The target is a universal stress protein from Oleiagrimonas.

Target sequence: MYKRILISTDGSEHSKRAIAQGVTLARSLGASVVGLNAAPSLSIDANKMDDISHSMEVEYRRAVEEQSRAMLSEIEKAAGEAGVSCQTHFLYGDPVHRSIIKAADDNHCDLVVMGSHGRGSVGTLLLGSVTQKVLAHDERPVLVVR

Starting binder sequence: SEDRRRLRELLRARIRARERGEDLPEDLVREAMRVIARLNQEGESESDEAGAAARAFGRRATLSQLRRWLRALD

The two are predicted to dock like this:
């Protein structure tokens, strides 16, 4: 029985289906939802930090955070319509899979729901790279939505 | 797209400034960051393509790298 479900979104079609299924599952189980959008910093590769100025990083983060509000609003709306308790977070800086795992840990989630692919989906891959890394590094159950 | 066209324009400006030994004005660098963020959201890859594109506007980009990135936008 799952009690607190993390739903990760990057705005892709797969993640939108993950929102729909994750919220439906939460309603059926009487679980709460934690919505997450995460983005890595431009300077995620530490050996290239010198190429990206602080002002470039600040402006990029601001633009990404603005986009994130729309994505998180989708989760909030879906949860609200289903009568499911919901809170949302935006995390910036770390690789996306690391932020997903951290958010799940910090919010005491017992299930992660995510799309099979994220942005830049390619038909030749079985799973997107973020999804593969979450499955490889996280011990809690993951519901992968196609 | 309009964002891809604008990024191309900004990259050409970066190349012209580099050829004169000059920096691109900060307001244009900030604009490039906003355009890259919008294009990254439209893309379907989870790779660090945004980081790669942003390096074109960093201080260490060479003319050959800039020209390569401009061609990649075609």
């Amino acid at each position: 029985m799952y009690k607190r479900i993390l739903i990760s979104t990057d705005g892709s079609e797969h993640s939108k289906r993950a929102i729909a299924q994750g919220v439906t599952l939460a309603r059926s189980l009487g679980a709460s939802v934690v919505g997450l959008n995460a983005a890595p910093s431009l300077s995620i590769d530490a050996n290239k930090m010198d190429d990206i100025s602080h002002s470039m990083e600040v402006e990029y983060r601001r633009a990404v955070e603005e986009q994130s509000r729309a994505m998180l609003s989708e989760i909030e709306k879906a949860a609200g319509e289903a009568g499911v308790s919901c809170q949302t977070h935006f995390l910036y800086g770390d690789p996306v899979h690391r932020s997903i795992i951290k958010a799940a840990d910090d919010n005491h989630c017992d299930l992660v729901v995510m799309g099979s692919h994220g942005r830049g989906s390619v038909g030749t891959l079985l799973l997107g790279s973020v999804t593969q890394k979450v499955l490889a590094h996280d011990e809690r159950p993951v519901l992968v939505v196609r | 797209s309009e964002d891809r066209r604008r990024l191309r324009e900004l990259l050409r400006a970066r190349i012209r400034a580099r050829e004169r030994g000059e920096d691109l004005p900060e307001d244009l660098v900030r604009e490039a960051m906003r355009v890259i963020a919008r294009l990254n959201q439209e893309g379907e890859s989870e790779s660090d393509e945004a980081g790669a594109a942003a390096r074109a506007f960093g201080r260490r980009a060479t003319l050959s790298q800039l020209r390569r990135w401009l061609r990649a936008l075609d």

Every structure and binding outcome discussed here is a computational prediction, not a measurement.

For binding to the target, is S to E at binder position 64 an upgrade or a downgrade? Neither; it is predicted to be a sideways move. This residue sits in the binder's fourth helix, and neither serine nor glutamate keeps a contact with the target, so the added charge has no evident partner. The starting sequence remains our working design.

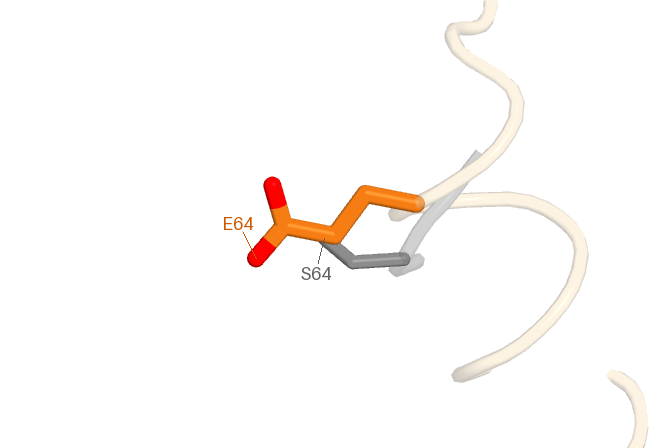
S to E at position 64, with no target residue near enough to draw; close-ups show the old side chain in gray, the new one in orange and target residues in blue. In every panel, a dashed line is a polar contact in that particular model; the text goes by what most predictions agree on, which may be fewer bonds.

What would you expect E to W at position 44 to do to the strength of binding? Strengthen it greatly, according to the prediction. The glutamate, in the loop between the second and third helices, lies against target R119 and S121 and shares a backbone hydrogen bond with target G120. The tryptophan holds no lasting contact at all. The gains appear nearby: binder N40 makes a backbone hydrogen bond to target R119, and binder Q41 hydrogen-bonds to the target's R119 and D10 backbone. The benefit may therefore be indirect, with the altered loop letting the end of the second helix seat better. This variant becomes the working design.

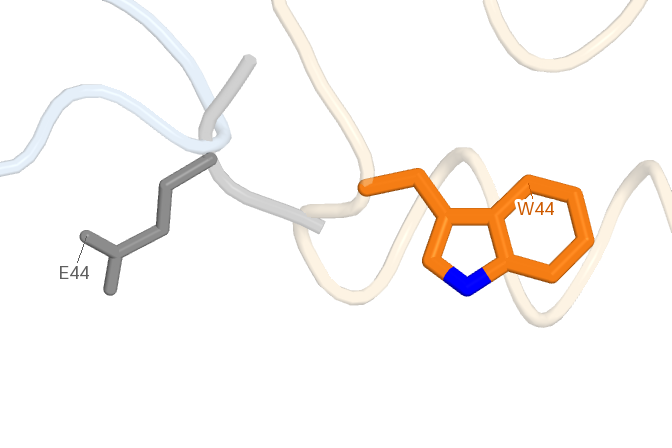
E to W at position 44, with the old binder laid onto the new pose and no target residue near enough to draw.

We need a binder at least as good as the working design, so does V to I at position 29 clear that bar? No, it is predicted to fall short. Both side chains rest against target M56 from the second helix, but farther along, binder E46 loses touch with target G128. Perhaps valine already fills the space and one more carbon nudges the binder out of position. We keep valine.

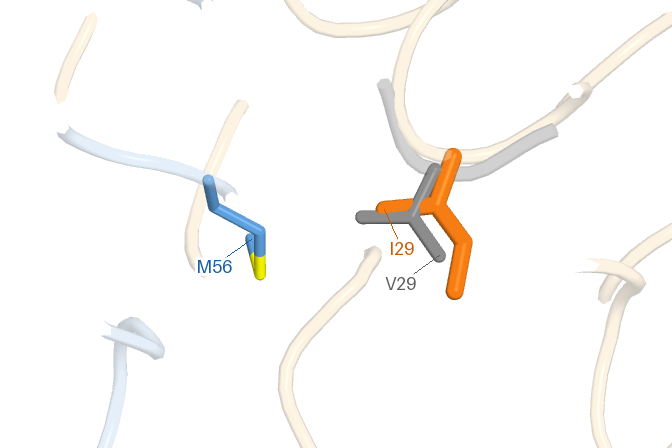
V to I at position 29, beside target M56.

Would a variant with S to I at position 45 bind better or worse than the working design? Much worse, by prediction. The loop serine only grazes target R119 and G120, and isoleucine keeps no hold on either. Binder N40 loses its backbone bond to target R119, while binder Q41 loses the target's D10 backbone and M71. In this sequence, a branched, nonpolar side chain seems to unsettle the loop and the helix end before it. Serine stays.

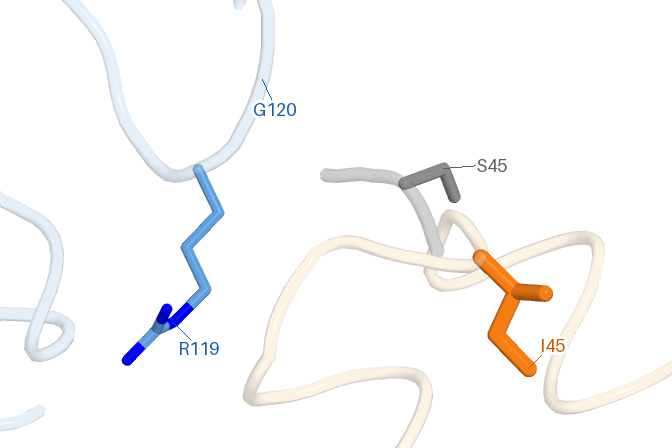
S to I at position 45, with target R119 and G120.

Does E to R at position 26 represent an improvement? No, it is a large predicted regression. The glutamate, early in the second helix, brushes target S55, whereas arginine finds no stable partner and the binder shifts on the target. Binder R30 takes over the salt bridge to target E59 from binder R34, which now meets target A63, and binder A37 loses its backbone hydrogen bond to target Q67. Reversing a peripheral charge apparently can disturb how the whole helix sits, and the replacement is dropped.

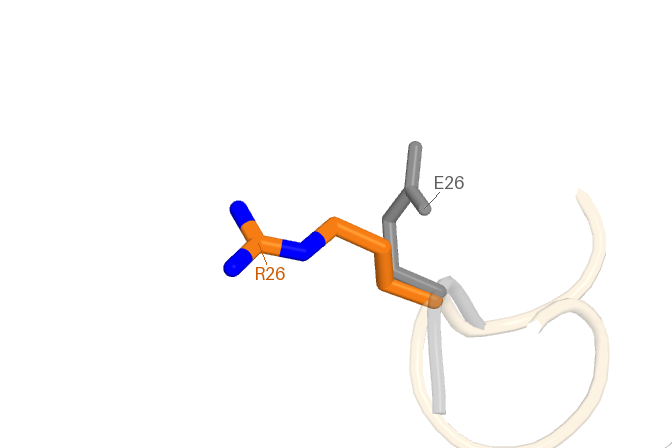
E to R at position 26, with the old binder laid onto the new pose and no target residue within drawing range.

Is E to D at position 46 an upgrade or a downgrade? Neither; modelled binding is about the same. In the working design, this loop glutamate hydrogen-bonds to target S121 and S129, including the latter's backbone, and lies against target G128. The shorter aspartate keeps none of this, and binder Q41 also leaves target M71. The contacts do not explain the tolerance, though the negative charge is preserved. We carry on with glutamate.

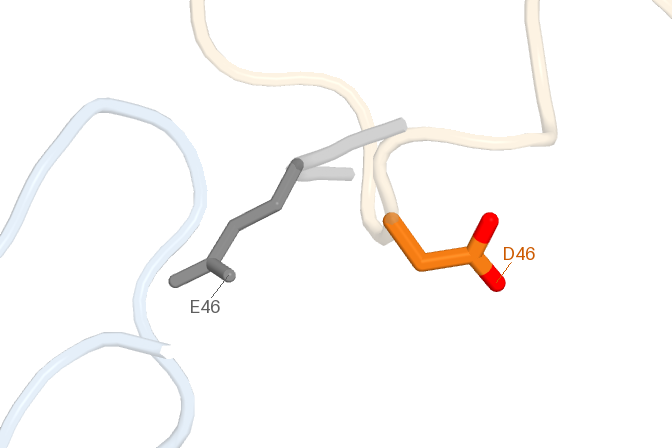
E to D at position 46, with the old binder laid onto the new pose and no target residue close enough to show.

What should Q to A at position 41 do to binding, if anything? The prediction is that it weakens it. From the end of the second helix, glutamine touches target Q67, M71 and R119 and hydrogen-bonds to the target's R119 and D10 backbone. Alanine has neither the reach nor the amide, and makes only a backbone bond to R119. Binder N40 and E46 lose contacts too, suggesting that glutamine supports a wider polar network here. It stays.

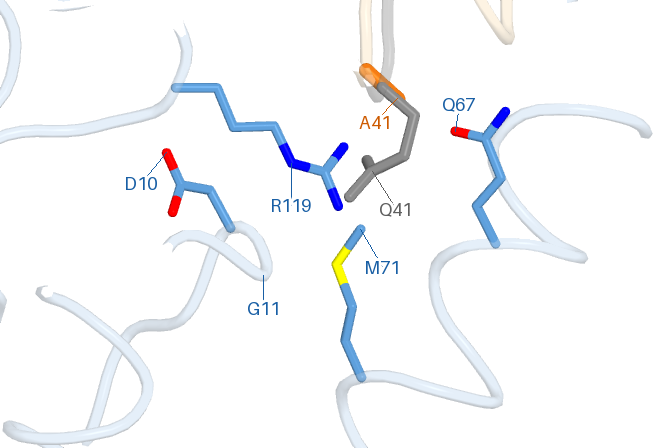
Q to A at position 41, among target D10, G11, Q67, M71 and R119.

Does a variant with L to Y at position 7, Q to S at position 65 and W to H at position 69 at least match the working design? No, its predicted binding falls short. These positions, in the first and fourth helices, have no persistent target contact before or after. Yet binder E46 loses target G128 and S129, while binder R59 gains a backbone bond with target D51. The effect may travel through the binder's own fold, but we cannot assign it to any one replacement. None is kept.

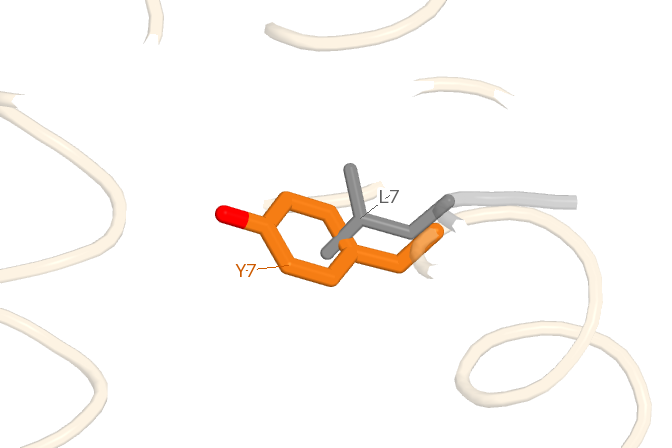
L to Y at position 7, with no target residue near enough to draw.

Suppose you could order a variant with E to F at position 46: would it bind better or worse? Worse; computed binding drops. Phenylalanine has no charge, cannot make glutamate's hydrogen bonds to the target serines, and finds no surface to settle on. Binder A37 also loses its bond to target Q67, and binder R60 its packing against target D51. The working design stands.

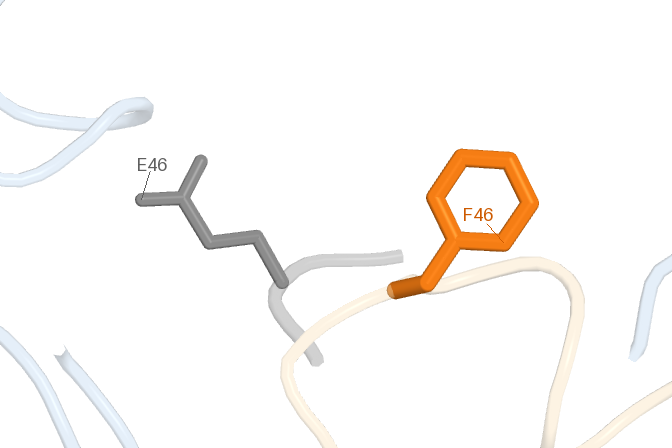
E to F at position 46, with the old binder laid onto the new pose and no target residue within drawing range.

Do E to P at position 26, V to Q at position 29 and Q to A at position 41 together improve binding? No, the predicted regression is large. All lie in the second helix. Proline gives up the light touch on target S55, polar glutamine only skims target M56, and alanine just brushes target Q67 and R119. Binder N40 and E46 lose hydrogen bonds as well. The alanine is already costly alone, and the others plausibly loosen the helix's opposite end, though their shares cannot be separated. We discard the variant.

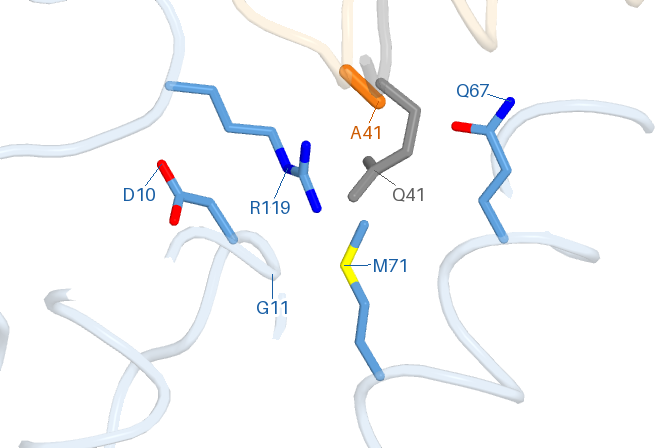
Q to A at position 41, with target D10, G11, Q67, M71 and R119.

Is E to M at position 46 an upgrade or a downgrade? A predicted downgrade. Methionine is long and flexible like glutamate, but uncharged, and it lets go of target S121, G128 and S129. Similar length seems insufficient, so glutamate remains.

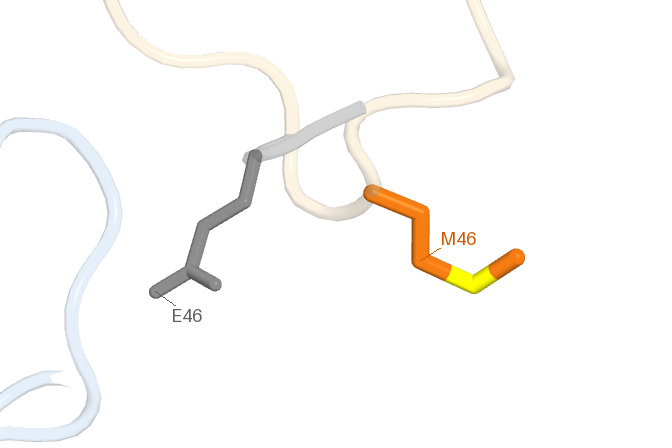
E to M at position 46, with the old binder laid onto the new pose and no target residue close enough to show.

And what would you expect from E to Q at position 46? Weaker binding, the prediction says. Glutamine can form hydrogen bonds, yet it abandons the target serines and merely grazes target G120, while binder Q41 loses its bond to the target's D10 backbone. Aspartate is tolerated here, but phenylalanine, methionine and glutamine are not, which suggests that negative charge matters more than any particular bond. We keep glutamate.

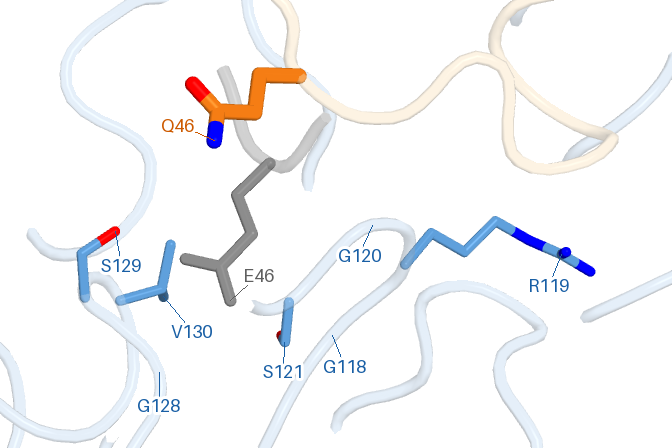
E to Q at position 46, with target G118 to S121 and G128 to V130.

With the working design as our bar, do V to S at position 29, G to W at position 43 and R to K at position 55 together clear it? No, they are predicted to fall far short. Serine scarcely reaches target M56, and the loop tryptophan trades glycine's faint contact with target G120 for one with target H117. In the third helix, arginine's packing against target I52 gives way to lysine's glancing contact with target D51 and I52. The binder moves, picking up contacts with target N37, A63 and Q67 but losing hydrogen bonds made by its own A37, N40 and Q41. Thinner packing or a less flexible loop could be responsible, and none of these replacements goes forward.

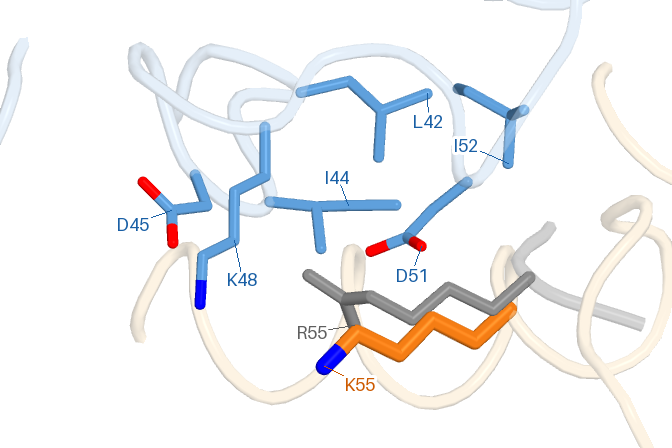
R to K at position 55, with target L42, I44, D45, K48, D51 and I52.

Would a variant with L to Y at position 7, S to I at position 45 and S to D at position 47 bind better or worse? Better; predicted binding improves. Binder Y7 and I45 hold no contact with the target. At the start of the third helix, where serine had no partner, D47 meets target P40 and forms a salt bridge with target R119. Binder N40 gains a hydrogen bond to that arginine as binder Q41 releases it, binder A37 gains target A63, and binder E46 loses its bond to target S121. The new charge pair is a tempting explanation, especially as I45 alone is so damaging, but no variant isolates it. All three replacements enter the working design.

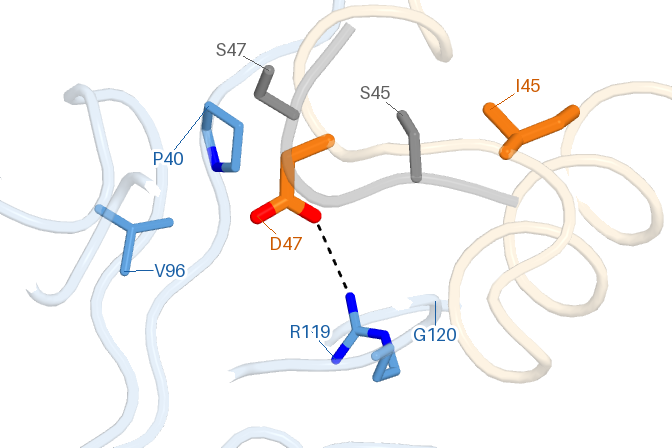
S to D at position 47 and S to I at position 45, with target P40, V96, R119 and G120.

On this new background, does Q to A at position 41 represent an improvement? No; predicted binding is neither better nor worse. Glutamine now only leans on target Q67, and alanine still brushes target Q67 and R119. The same replacement presumably costs less than before because glutamine no longer has hydrogen bonds to lose. The working design keeps Q41.

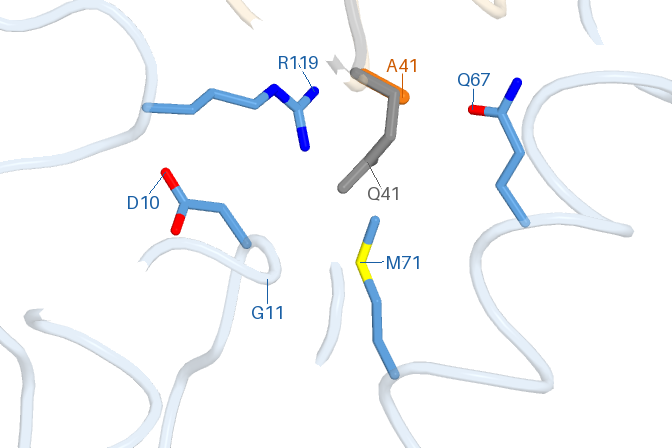
Q to A at position 41, near target D10, G11, Q67, M71 and R119.

Is G to F at position 58 an upgrade or a downgrade? A severe predicted downgrade. The glycine, in the loop after the third helix, lightly touches target D51 and M56. With phenylalanine the binder cannot be placed reliably, so there are no new contacts to interpret. The ring may not fit, or the turn may need glycine's backbone freedom. Glycine stays.

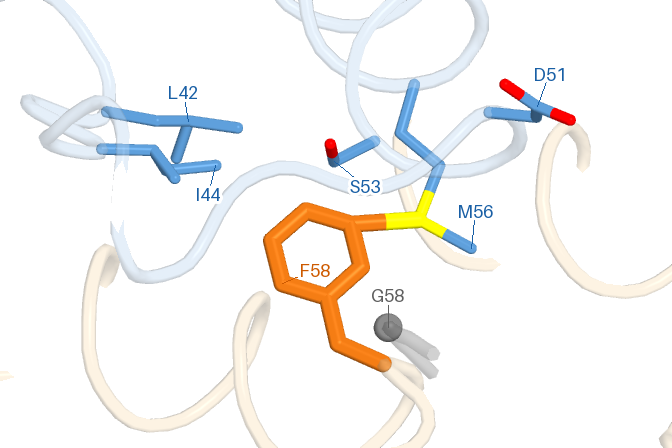
G to F at position 58, with target L42, I44, D51, S53 and M56.

What would you expect A to E at position 37 to do to binding? It is predicted to weaken it. In the second helix, alanine nestles against target Y60 and A63, with a backbone bond to target Q67. Glutamate keeps that packing and reaches target V64, but the bond disappears, as does binder R60's salt bridge with target D51. Placing a charge against this largely nonpolar patch probably costs more than the extra contact returns, so alanine remains.

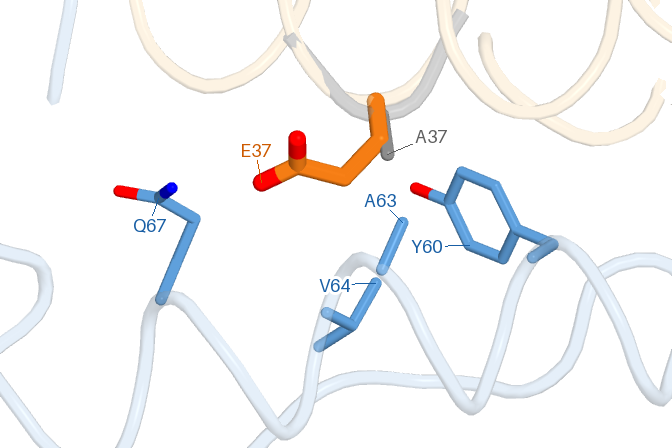
A to E at position 37, with target Y60, A63, V64 and Q67.

The best design overall carries L to Y at position 7, E to W at position 44, S to I at position 45 and S to D at position 47. It is predicted to bind far better than the start, with a confidently modelled interface.

Final binder sequence: SEDRRRYRELLRARIRARERGEDLPEDLVREAMRVIARLNQEGWIEDDEAGAAARAFGRRATLSQLRRWLRALD

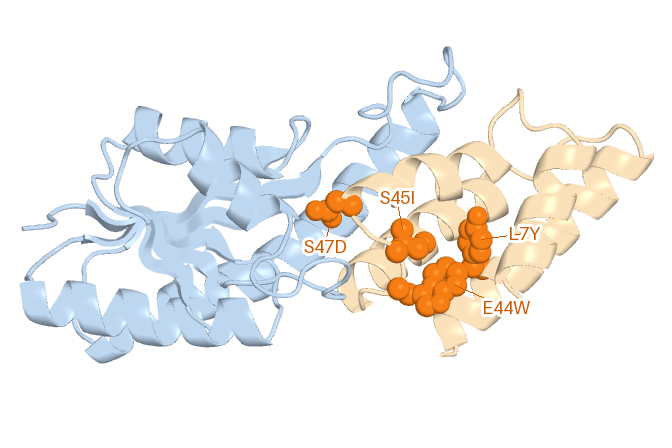
The whole final complex, with the target in pale blue, the binder in pale orange and side chains that differ from the start as orange spheres.

So what does this target want from a binder? The predictions favor a helix that lays nonpolar V29, M33, I36 and a small A37 against target M56, Y60 and A63. Polar residues flank that strip: binder E26 hydrogen-bonds to target S55, binder R34 pairs with target E59, and binder Q41 meets target Q67. Binder N40 and acidic D47 hold target R119. Small binder A50 and A54 fit against target Y60 and L42, while basic R55 and R60 on the binder engage the target loop around D51.

In the binder's loops, the predictions favor tryptophan over glutamate at 44, glycine at 58 and, on the background tested, a negative charge at 46. They disfavor arginine at 26, isoleucine at 29 and glutamate at 37. Isoleucine at 45 fares well only alongside Y7 and D47, and trimming Q41 is best avoided wherever its amide is predicted to bond with the target.